Designing a minibinder against an HK97 gp10 family phage protein

This site posed two chemical problems at once. Its helices presented a broad spread of aromatic and aliphatic side chains to be shielded from water, while the edge of a neighboring strand offered backbone groups that needed precisely placed hydrogen-bond partners. The target was an HK97 gp10 family phage protein from an unclassified Bacillus, possibly a single domain of it.

Target sequence: MGMKVFGFGEFRSKLEKINRELPHELDVFLKELAMDLLARTKEKTPVGVYPPSSGRVGGTLRRGWQISDLKRVGSNVQIEIFNPVEYGIHVEYGHRTRGGGGFVEGKYMLTVSLKELERAMPARVHDLWRRLGL

Starting binder: DDEEEEEEEELEELLLLLMQKEQYRIKQRIPQMAMVVFRGPPRVIPGGRRYILSIDLAALASVIKLSLKRLEDLEEMVAAALRRRR

Backbone model:
């Protein structure tokens, strides 16, 4: 009777496959997270409505949201979500009124989107490892 | 000869139990390590206009490599046990 351990070779093969696939699959996972965060943040970003005489077109801040290319920094893989529109900080966190007597509450469009993504993260991580065979 | 078959069955059962235990440990640990994704570098951000999503590939790779090493050690233990029986 030969030695045979049920599942031993299969589980080892699964881990070896995951080890080979991990760099690519994490790149994909990170890109998916960044695109989801971008979409959530854009959805929550207010669109200004301006008089025609102002020459301004609404949506500058919403259109300003971008994601970077994927970068490797040390042992980390990173993607930045950013917006070059300078007044965006005041829309995010709020600002004082012109007369100084009140405060306009922030929209927290990136902050809330990050919290939403964080809450979904256990499920997303679980699905990732299931797709890899763990 | 019946004793040899029983010893092989006991060894195989032990290895199955050890494999199941190791699989459980791995399935618990790896997802926990992936939860670092929301970490940006510590810095003063220009508030609400940027965020860095980051994954520590080396940390995750290390957990998987350690798991492979433990399985390799288990295989070596089995091979050594079989050599002693011959």
């Amino acid at each position: 009777m030969g030695m045979k351990v049920f599942g031993f070779g299969e589980f080892r093969s699964k881990l070896e496959k995951i080890n080979r696939e991990l760099p690519h699959e994490l790149d994909v996972f990170l890109k998916e997270l960044a695109m989801d965060l971008l979409a959530r943040t854009k959805e929550k970003t207010p669109v200004g409505v301006y008089p025609p005489s102002s020459g301004r077109v609404g949506g500058t801040l919403r259109r300003g949201w971008q994601i970077s290319d994927l970068k490797r920094v040390g042992s980390n893989v990173q993607i930045e979500i950013f917006n070059p529109v300078e007044y965006g900080i005041h829309v995010e966190y709020g600002h004082r009124t012109r007369g100084g007597g009140g405060f306009v509450e922030g929209k927290y469009m990136l902050t809330v989107s990050l919290k939403e993504l964080e809450r979904a993260m256990p499920a997303r991580v679980h699905d990732l490892w299931r797709r890899l065979g763990l | 000869d019946d004793e040899e078959e029983e010893e092989e069955e006991e060894l195989e059962e032990l290895l199955l139990l050890l494999m199941q235990k190791e699989q459980y440990r791995i399935k618990q640990r790896i997802p926990q390590m992936a939860m670092v994704v929301f970490r940006g570098p510590p810095r003063v951000i220009p508030g609400g206009r940027r965020y860095i999503l980051s994954i520590d590939l080396a940390a995750l790779a290390s957990v998987i490599k350690l798991s492979l090493k433990r399985l390799e050690d288990l295989e070596e233990m089995v091979a050594a046990a079989l050599r002693r029986r011959r």

The 86-residue binder laid its first helix and a loop against the target's helices, paired a strand with the target's strand edge, and returned along the helical surface with a second helix. Every structure and outcome here was computed, so the verdicts reflect predicted interface quality and no measured affinity. Each step was made on the best design so far and compared with it.

Step 1. With asparagine in place of the binder's Leu53, predicted affinity was lower, and the change was dropped. The leucine had reached from the binder's strand to the target's Leu33, Ala34 and Ile81, while its backbone paired with Ile79. The variant could not be placed reliably, so its contacts are unknown, but burying a polar amide among those hydrocarbon groups was probably costly.

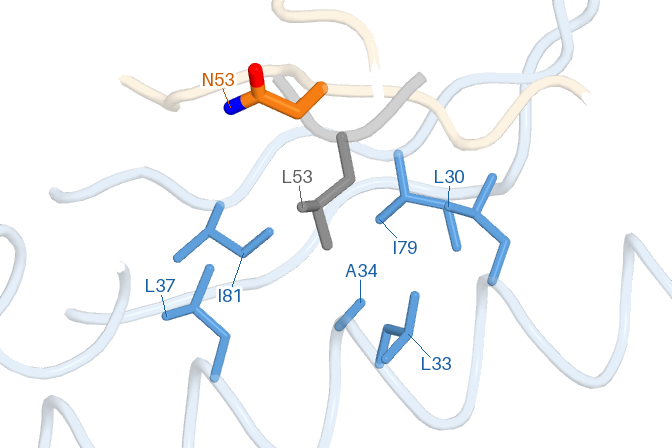
Asparagine in place of binder Leu53, laid onto the earlier pose near target Leu33, Ala34, Ile79 and Ile81, with the old side chain gray, the new one orange and target residues blue. Only one of the repeated predictions is pictured each time, with dashes for its possible hydrogen bonds; only those that persist from model to model count as bonds in the text.

Step 2. Phenylalanine in place of Pro31, in the binder's first helix, was predicted to stabilize the complex, and this became the best design so far. The proline had touched the target's Trp129; the ring reached Pro122 and Val125, and the binder's Lys27 now met Trp129 through both packing and a backbone hydrogen bond. Covering more nonpolar surface and removing a proline from a helix could both have helped.

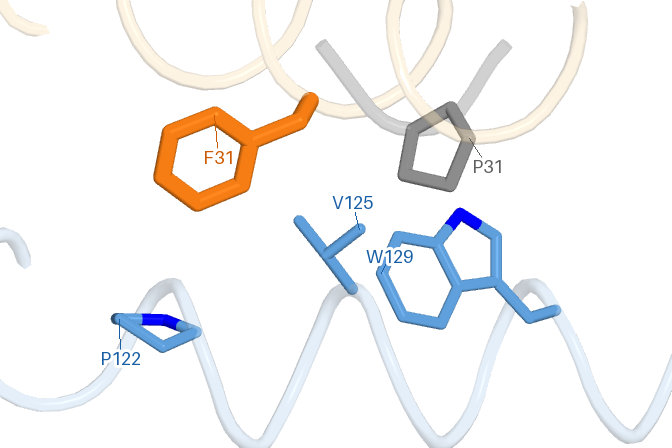
Phenylalanine in place of binder Pro31, with target Pro122, Val125 and Trp129.

Step 3. Tryptophan in place of the binder's Tyr51 and tyrosine in place of its Glu75 left predicted affinity about the same, and neither was kept. Position 51 retained its backbone bond to the target's Ile81, while its ring exchanged Leu114 for Ile81 and Leu110. Binder Tyr75 still lay against the target's Phe8 but gave up the salt bridge to Arg12, which therefore seemed dispensable in this combination.

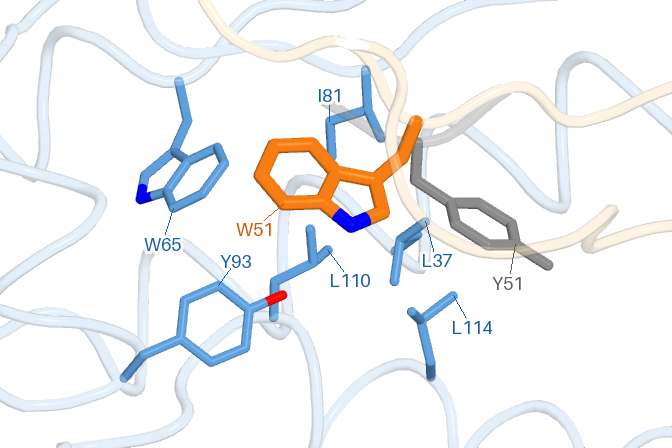
Tryptophan in place of binder Tyr51, with target Ile81, Leu110 and Leu114 among the residues drawn.

Step 4. Alanine in place of the binder's Ile30, together with tyrosine in place of its Phe38, was predicted to be severely damaging, and the pair was discarded. The alanine kept the target's Trp129 but lost Leu128. Binder Phe38 had nestled against the target's Leu117, Glu118 and Met121, whereas the tyrosine found no lasting contact, perhaps because its hydroxyl was hard to bury. Either loss could have been responsible.

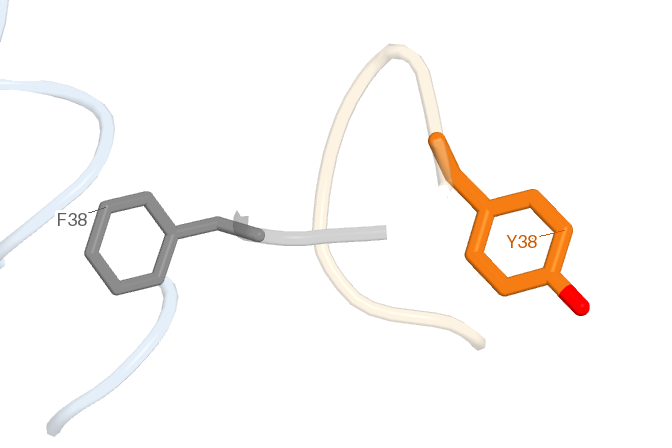
Tyrosine in place of binder Phe38, with the old binder laid onto the new pose and no target residue near enough to draw.

Step 5. Leucine in place of the binder's Phe38, lysine in place of Arg49 and glutamine in place of Ile55 were together predicted to be tolerated, though they brought no gain and were not kept. The leucine preserved the ring's contacts and added the target's Leu33, suggesting that aromaticity was unnecessary. Binder Lys49 held only its backbone bond to the target's Asn83. Binder Gln55 lost the target's Phe29 and Leu30 but kept Leu26 and the backbone bond to Val77, so the main-chain pairing survived.

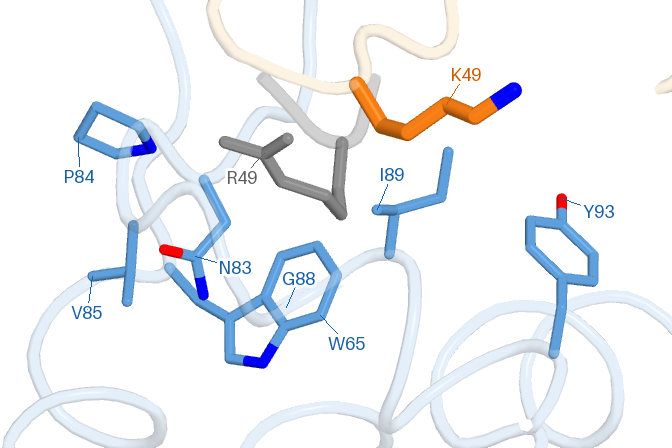
Lysine in place of binder Arg49, with the target's Asn83, Pro84, Val85 and nearby residues.

Step 6. With threonine in place of the binder's Ile30, leucine in place of Met35 and lysine in place of Arg50, predicted affinity fell sharply, and the set was dropped. The threonine touched the target's Val125 and hydrogen-bonded to Trp129, but lost Leu128. Binder Leu35 rested on the target's Met121, and binder Lys50 kept the salt bridge to target Glu80 while leaving Phe82. The binder's Lys27 and Arg49 also lost hydrogen bonds. Position 30 had again shrunk in a poor variant, but had never been changed alone.

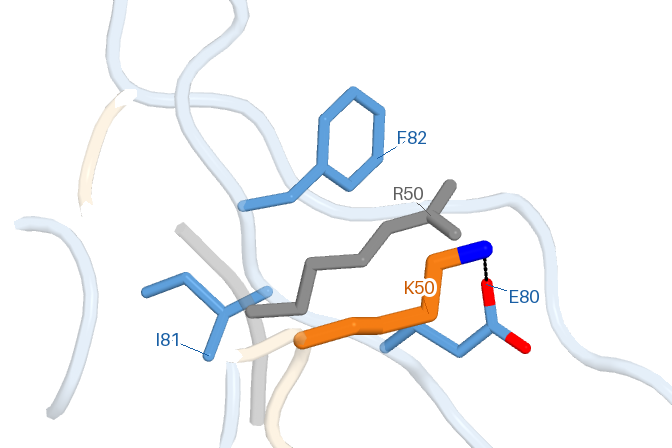
Lysine in place of binder Arg50, with target Glu80, Ile81 and Phe82.

Step 7. Aspartate in place of Pro42 and glutamate in place of Gly48, both in the binder's loop, raised predicted affinity and were carried forward. The proline had only grazed the target's Leu114, and neither the glycine nor the two new acids held any persistent contact. The contacts did not explain the gain; an effect on loop shape or charge was possible.

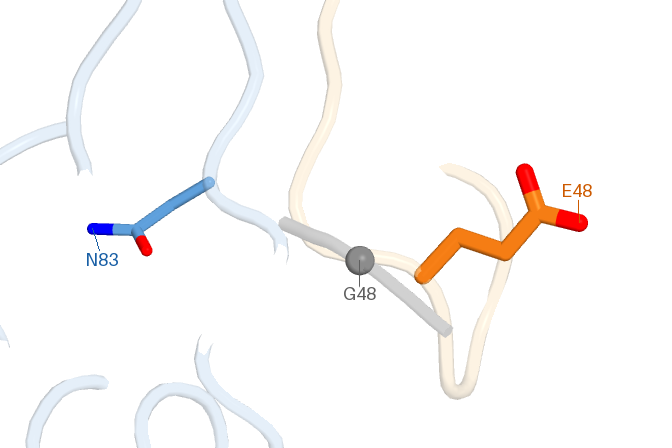
Glutamate in place of binder Gly48, with target Asn83.

Step 8. Leucine in place of the binder's Ile55, serine in place of Leu57 and glutamine in place of Arg70 made no appreciable difference to predicted affinity and were set aside. Position 55 lost the target's Phe29 and Leu30, while position 57 traded Leu22 and Pro23 for Val77 and an extra hydrogen bond to Ser75. Both kept their backbone pairing, which may have cushioned the loss of packing. Position 70 stayed clear of the target.

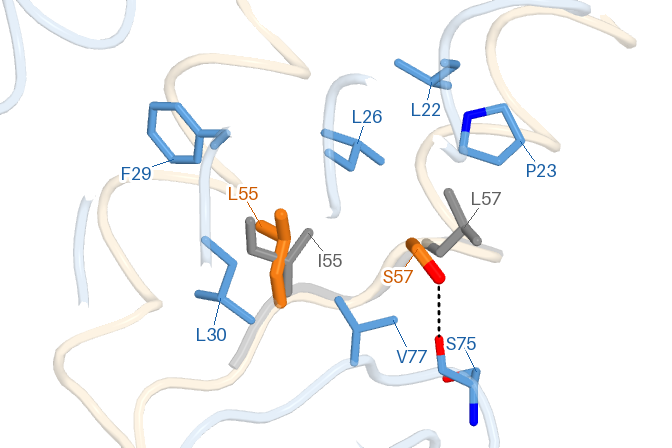
Leucine and serine in place of binder Ile55 and Leu57, near target Leu22, Pro23, Leu26, Phe29, Leu30, Ser75 and Val77.

Step 9. Tyrosine in place of the binder's Arg49 and serine in place of its Asp56 were predicted to be neutral, so neither was retained. The tyrosine kept the backbone bond to the target's Asn83, lay against Trp65, Tyr93 and Leu110, and hydrogen-bonded to Glu92. The serine lost the aspartate's hydrogen bond to target Ser75. Gain and loss may have canceled, or both may have mattered little.

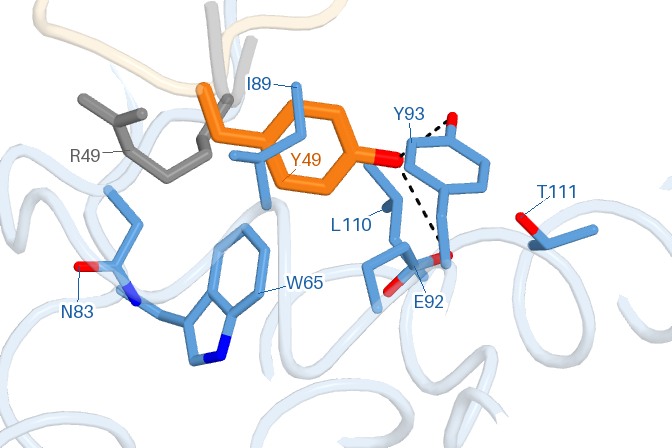
Tyrosine in place of binder Arg49, with target Trp65, Asn83, Glu92, Tyr93 and Leu110.

Step 10. Alanine in place of Ile52, on the binder's strand, left predicted affinity essentially unchanged and was not adopted. The isoleucine had lain across the target's Gln78 and Glu80, which the alanine merely brushed, and the binder's Arg43 gained a salt bridge to Glu80. A branched hydrocarbon apparently earned little against these polar neighbors.

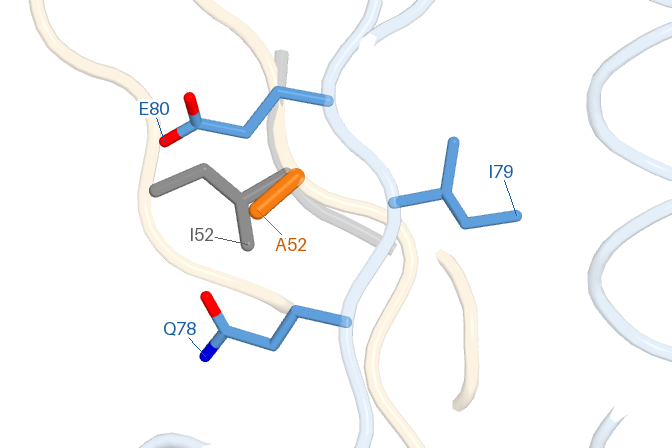
Alanine in place of binder Ile52, with target Gln78, Ile79 and Glu80.

Step 11. Glutamine in place of the binder's Met19, proline in place of Ile55 and aspartate in place of Ser67 were predicted to destabilize the complex greatly, and all were discarded. Proline has no amide hydrogen, and position 55 lost the backbone bond to the target's Val77 that glutamine and leucine had preserved. That made it a likely culprit, although binder Gln19 also lost the target's Phe8. Position 67 gave up only a glancing contact with target Leu15.

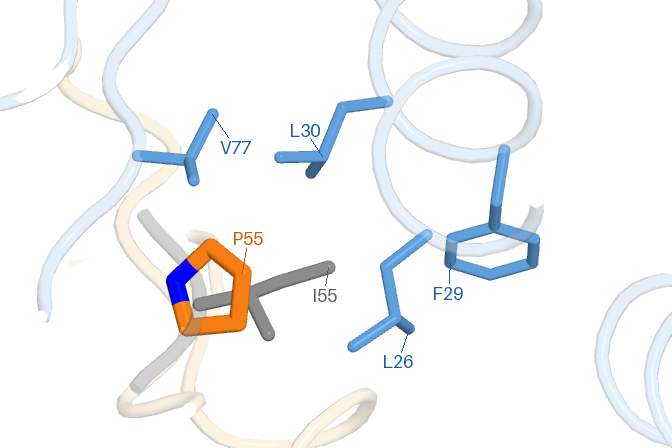
Proline in place of binder Ile55, with target Leu26, Phe29, Leu30 and Val77.

Step 12. With methionine in place of the binder's Gln23 and alanine in place of its Ile52, predicted affinity held level, and the best design so far stood. The methionine kept the target's Phe11 and Leu134, and replaced a hydrogen bond to Lys14 with packing against it. As the alanine had been neutral alone, this looked like an even exchange.

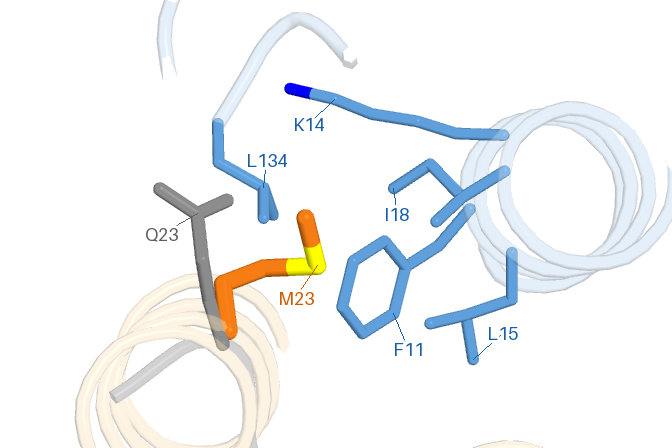
Methionine in place of binder Gln23, with target Phe11, Lys14 and Leu134.

Step 13. Aspartate in place of the binder's Glu12, glycine in place of Glu22 and methionine in place of Leu53 gave a much lower predicted affinity and were rejected. Positions 12 and 22 lost the target's Phe6 and Phe11, respectively. The methionine kept its backbone bond and most of the pocket but missed target Leu37, and the binder settled in a different position. Glycine may also have weakened the first helix, so the cause could not be isolated.

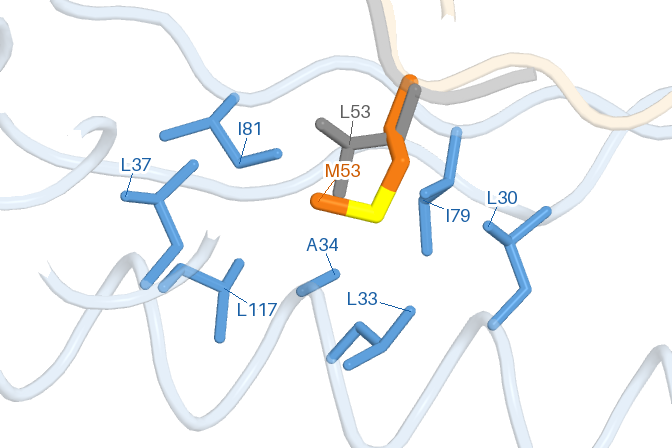
Methionine in place of binder Leu53, with target Leu30, Leu33, Ala34, Leu37 and Ile79.

Step 14. Glutamate in place of the binder's Met19, glycine in place of Arg49 and phenylalanine in place of Leu74 lowered predicted affinity, and none was kept. The glutamate brought a charge to the target's Phe8 and lost Phe11. The glycine lost the backbone bond to target Asn83 that lysine and tyrosine had maintained. Position 74 touched the target's Phe8 before and after. Any of these changes could have contributed.

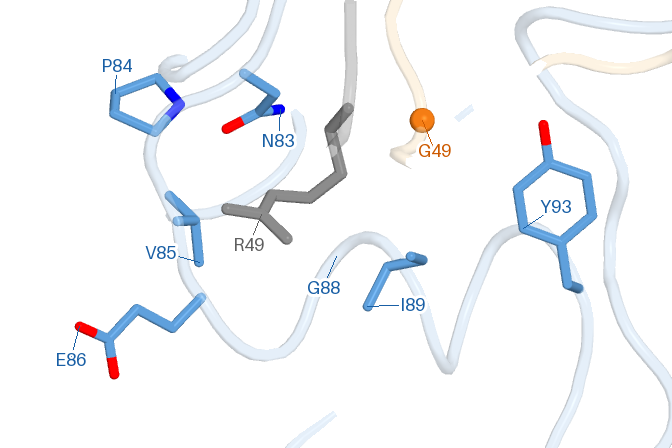
Glycine in place of binder Arg49, with target Asn83, Val85, Glu86 and Ile89.

Step 15. Isoleucine in place of the binder's Leu15, aspartate in place of Ser54 and isoleucine in place of Ala61 were predicted to be advantageous, and all were carried forward. Position 15 stayed against the target's Phe6 and Phe8. The aspartate kept the hydrogen bonds to target Asn76 and Gln78 and added packing against Asn76. Binder Ile61 made firm contact with the target's Leu22, which alanine had scarcely reached. Fuller packing was a plausible explanation, though the credit belonged to the set.

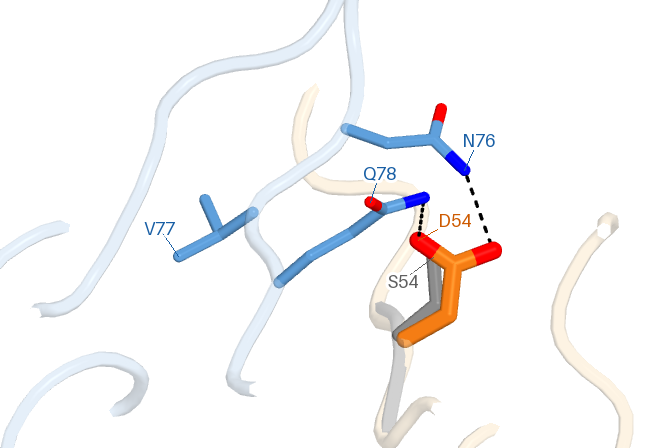
Aspartate in place of binder Ser54, with target Asn76, Val77 and Gln78.

Step 16. Proline in place of the binder's Ile15 caused a steep fall in predicted affinity and was discarded. It kept the target's Phe8 but lost Phe6, and the binder's Glu8 and Leu11 came away from target Met1 and Phe6. Since leucine and isoleucine had both served here, the proline probably distorted the helix and loosened its hold on the target's N-terminal segment.

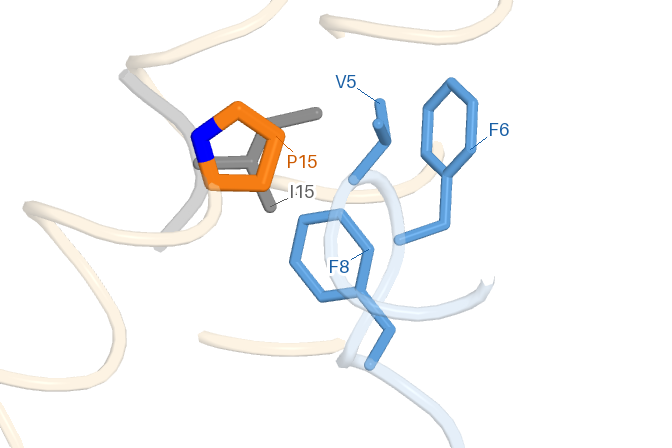
Proline in place of binder Ile15, with target Val5, Phe6 and Phe8.

Step 17. Phenylalanine in place of Leu74, in the binder's second helix, was predicted to destabilize the complex and was not kept. Both side chains touched the target's Phe8, but the first helix lost contacts with target Met1 and Phe6 and gained others with Phe11. The larger ring may have crowded this aromatic cluster, and could also have contributed to the fall in step 14.

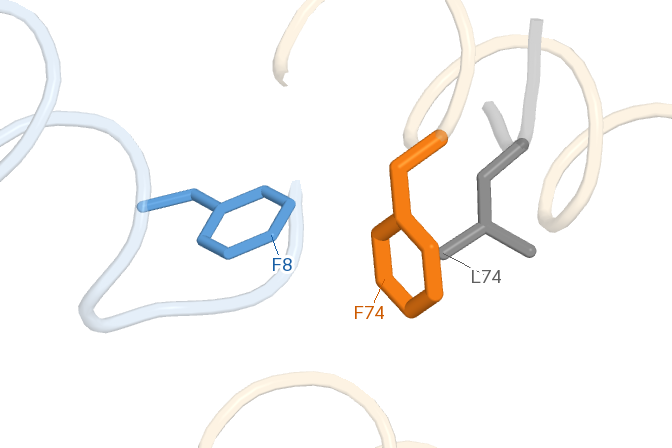
Phenylalanine in place of binder Leu74, with the old binder laid onto the new pose and target Phe8 drawn.

Step 18. Glutamate in place of the binder's Lys27, phenylalanine in place of Leu53 and valine in place of Ile64 were predicted to be strongly damaging, and were dropped. Position 27 left the target's Trp129 and Leu134 for Phe11, losing its backbone hydrogen bond. The phenylalanine extended to target Ile79, Ile81 and Leu117, perhaps overfilling the pocket, while the valine kept Asn19 and added Ile18. Wider contact did not rescue the set, and the blame could not be divided.

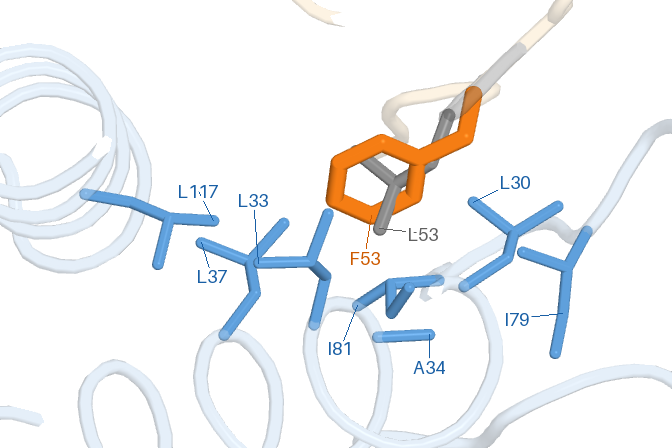
Phenylalanine in place of binder Leu53, with target Leu30, Leu33, Ala34, Leu37, Ile79, Ile81 and Leu117.

The best design overall came from step 15, with a confidently modeled interface and a predicted affinity far higher than at the start. It carried Ile15, Phe31, Asp42, Glu48, Asp54 and Ile61.

Final binder: DDEEEEEEEELEELILLLMQKEQYRIKQRIFQMAMVVFRGPDRVIPGERRYILDIDLAALISVIKLSLKRLEDLEEMVAAALRRRR

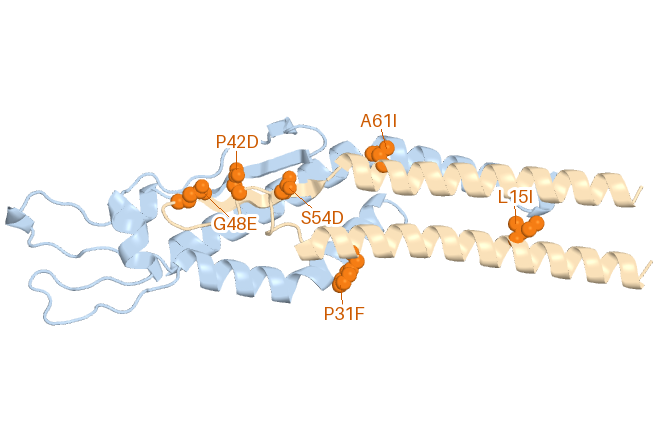
The final complex, with the target pale blue, the binder pale orange and side chains that differ from the start as orange spheres.

The predictions favored a binder that kept its backbone paired with the target's Ser75, Val77, Ile79, Ile81 and Asn83. Side chains at binder positions 49, 51, 52, 55 and 57 could vary where that pairing survived. Position 53 was more demanding: leucine suited the pocket of target Leu30, Leu33, Ala34 and Leu37, asparagine was unfavorable, and methionine and phenylalanine appeared only in poor combinations.

Against the target's helices, the predictions favored phenylalanine at binder position 31, facing target Pro122, Val125 and Trp129, and aliphatic side chains at binder positions 15 and 74, around the target's Phe6 and Phe8. Evidence from combined changes also supported keeping the binder's Met19, Lys27 and Ile30, with phenylalanine or leucine at 38, and adding Ile61, Asp54 and the loop acids at 42 and 48. The things to avoid were proline in the first helix or paired strand, a polar group in the leucine pocket, and extra bulk at position 74.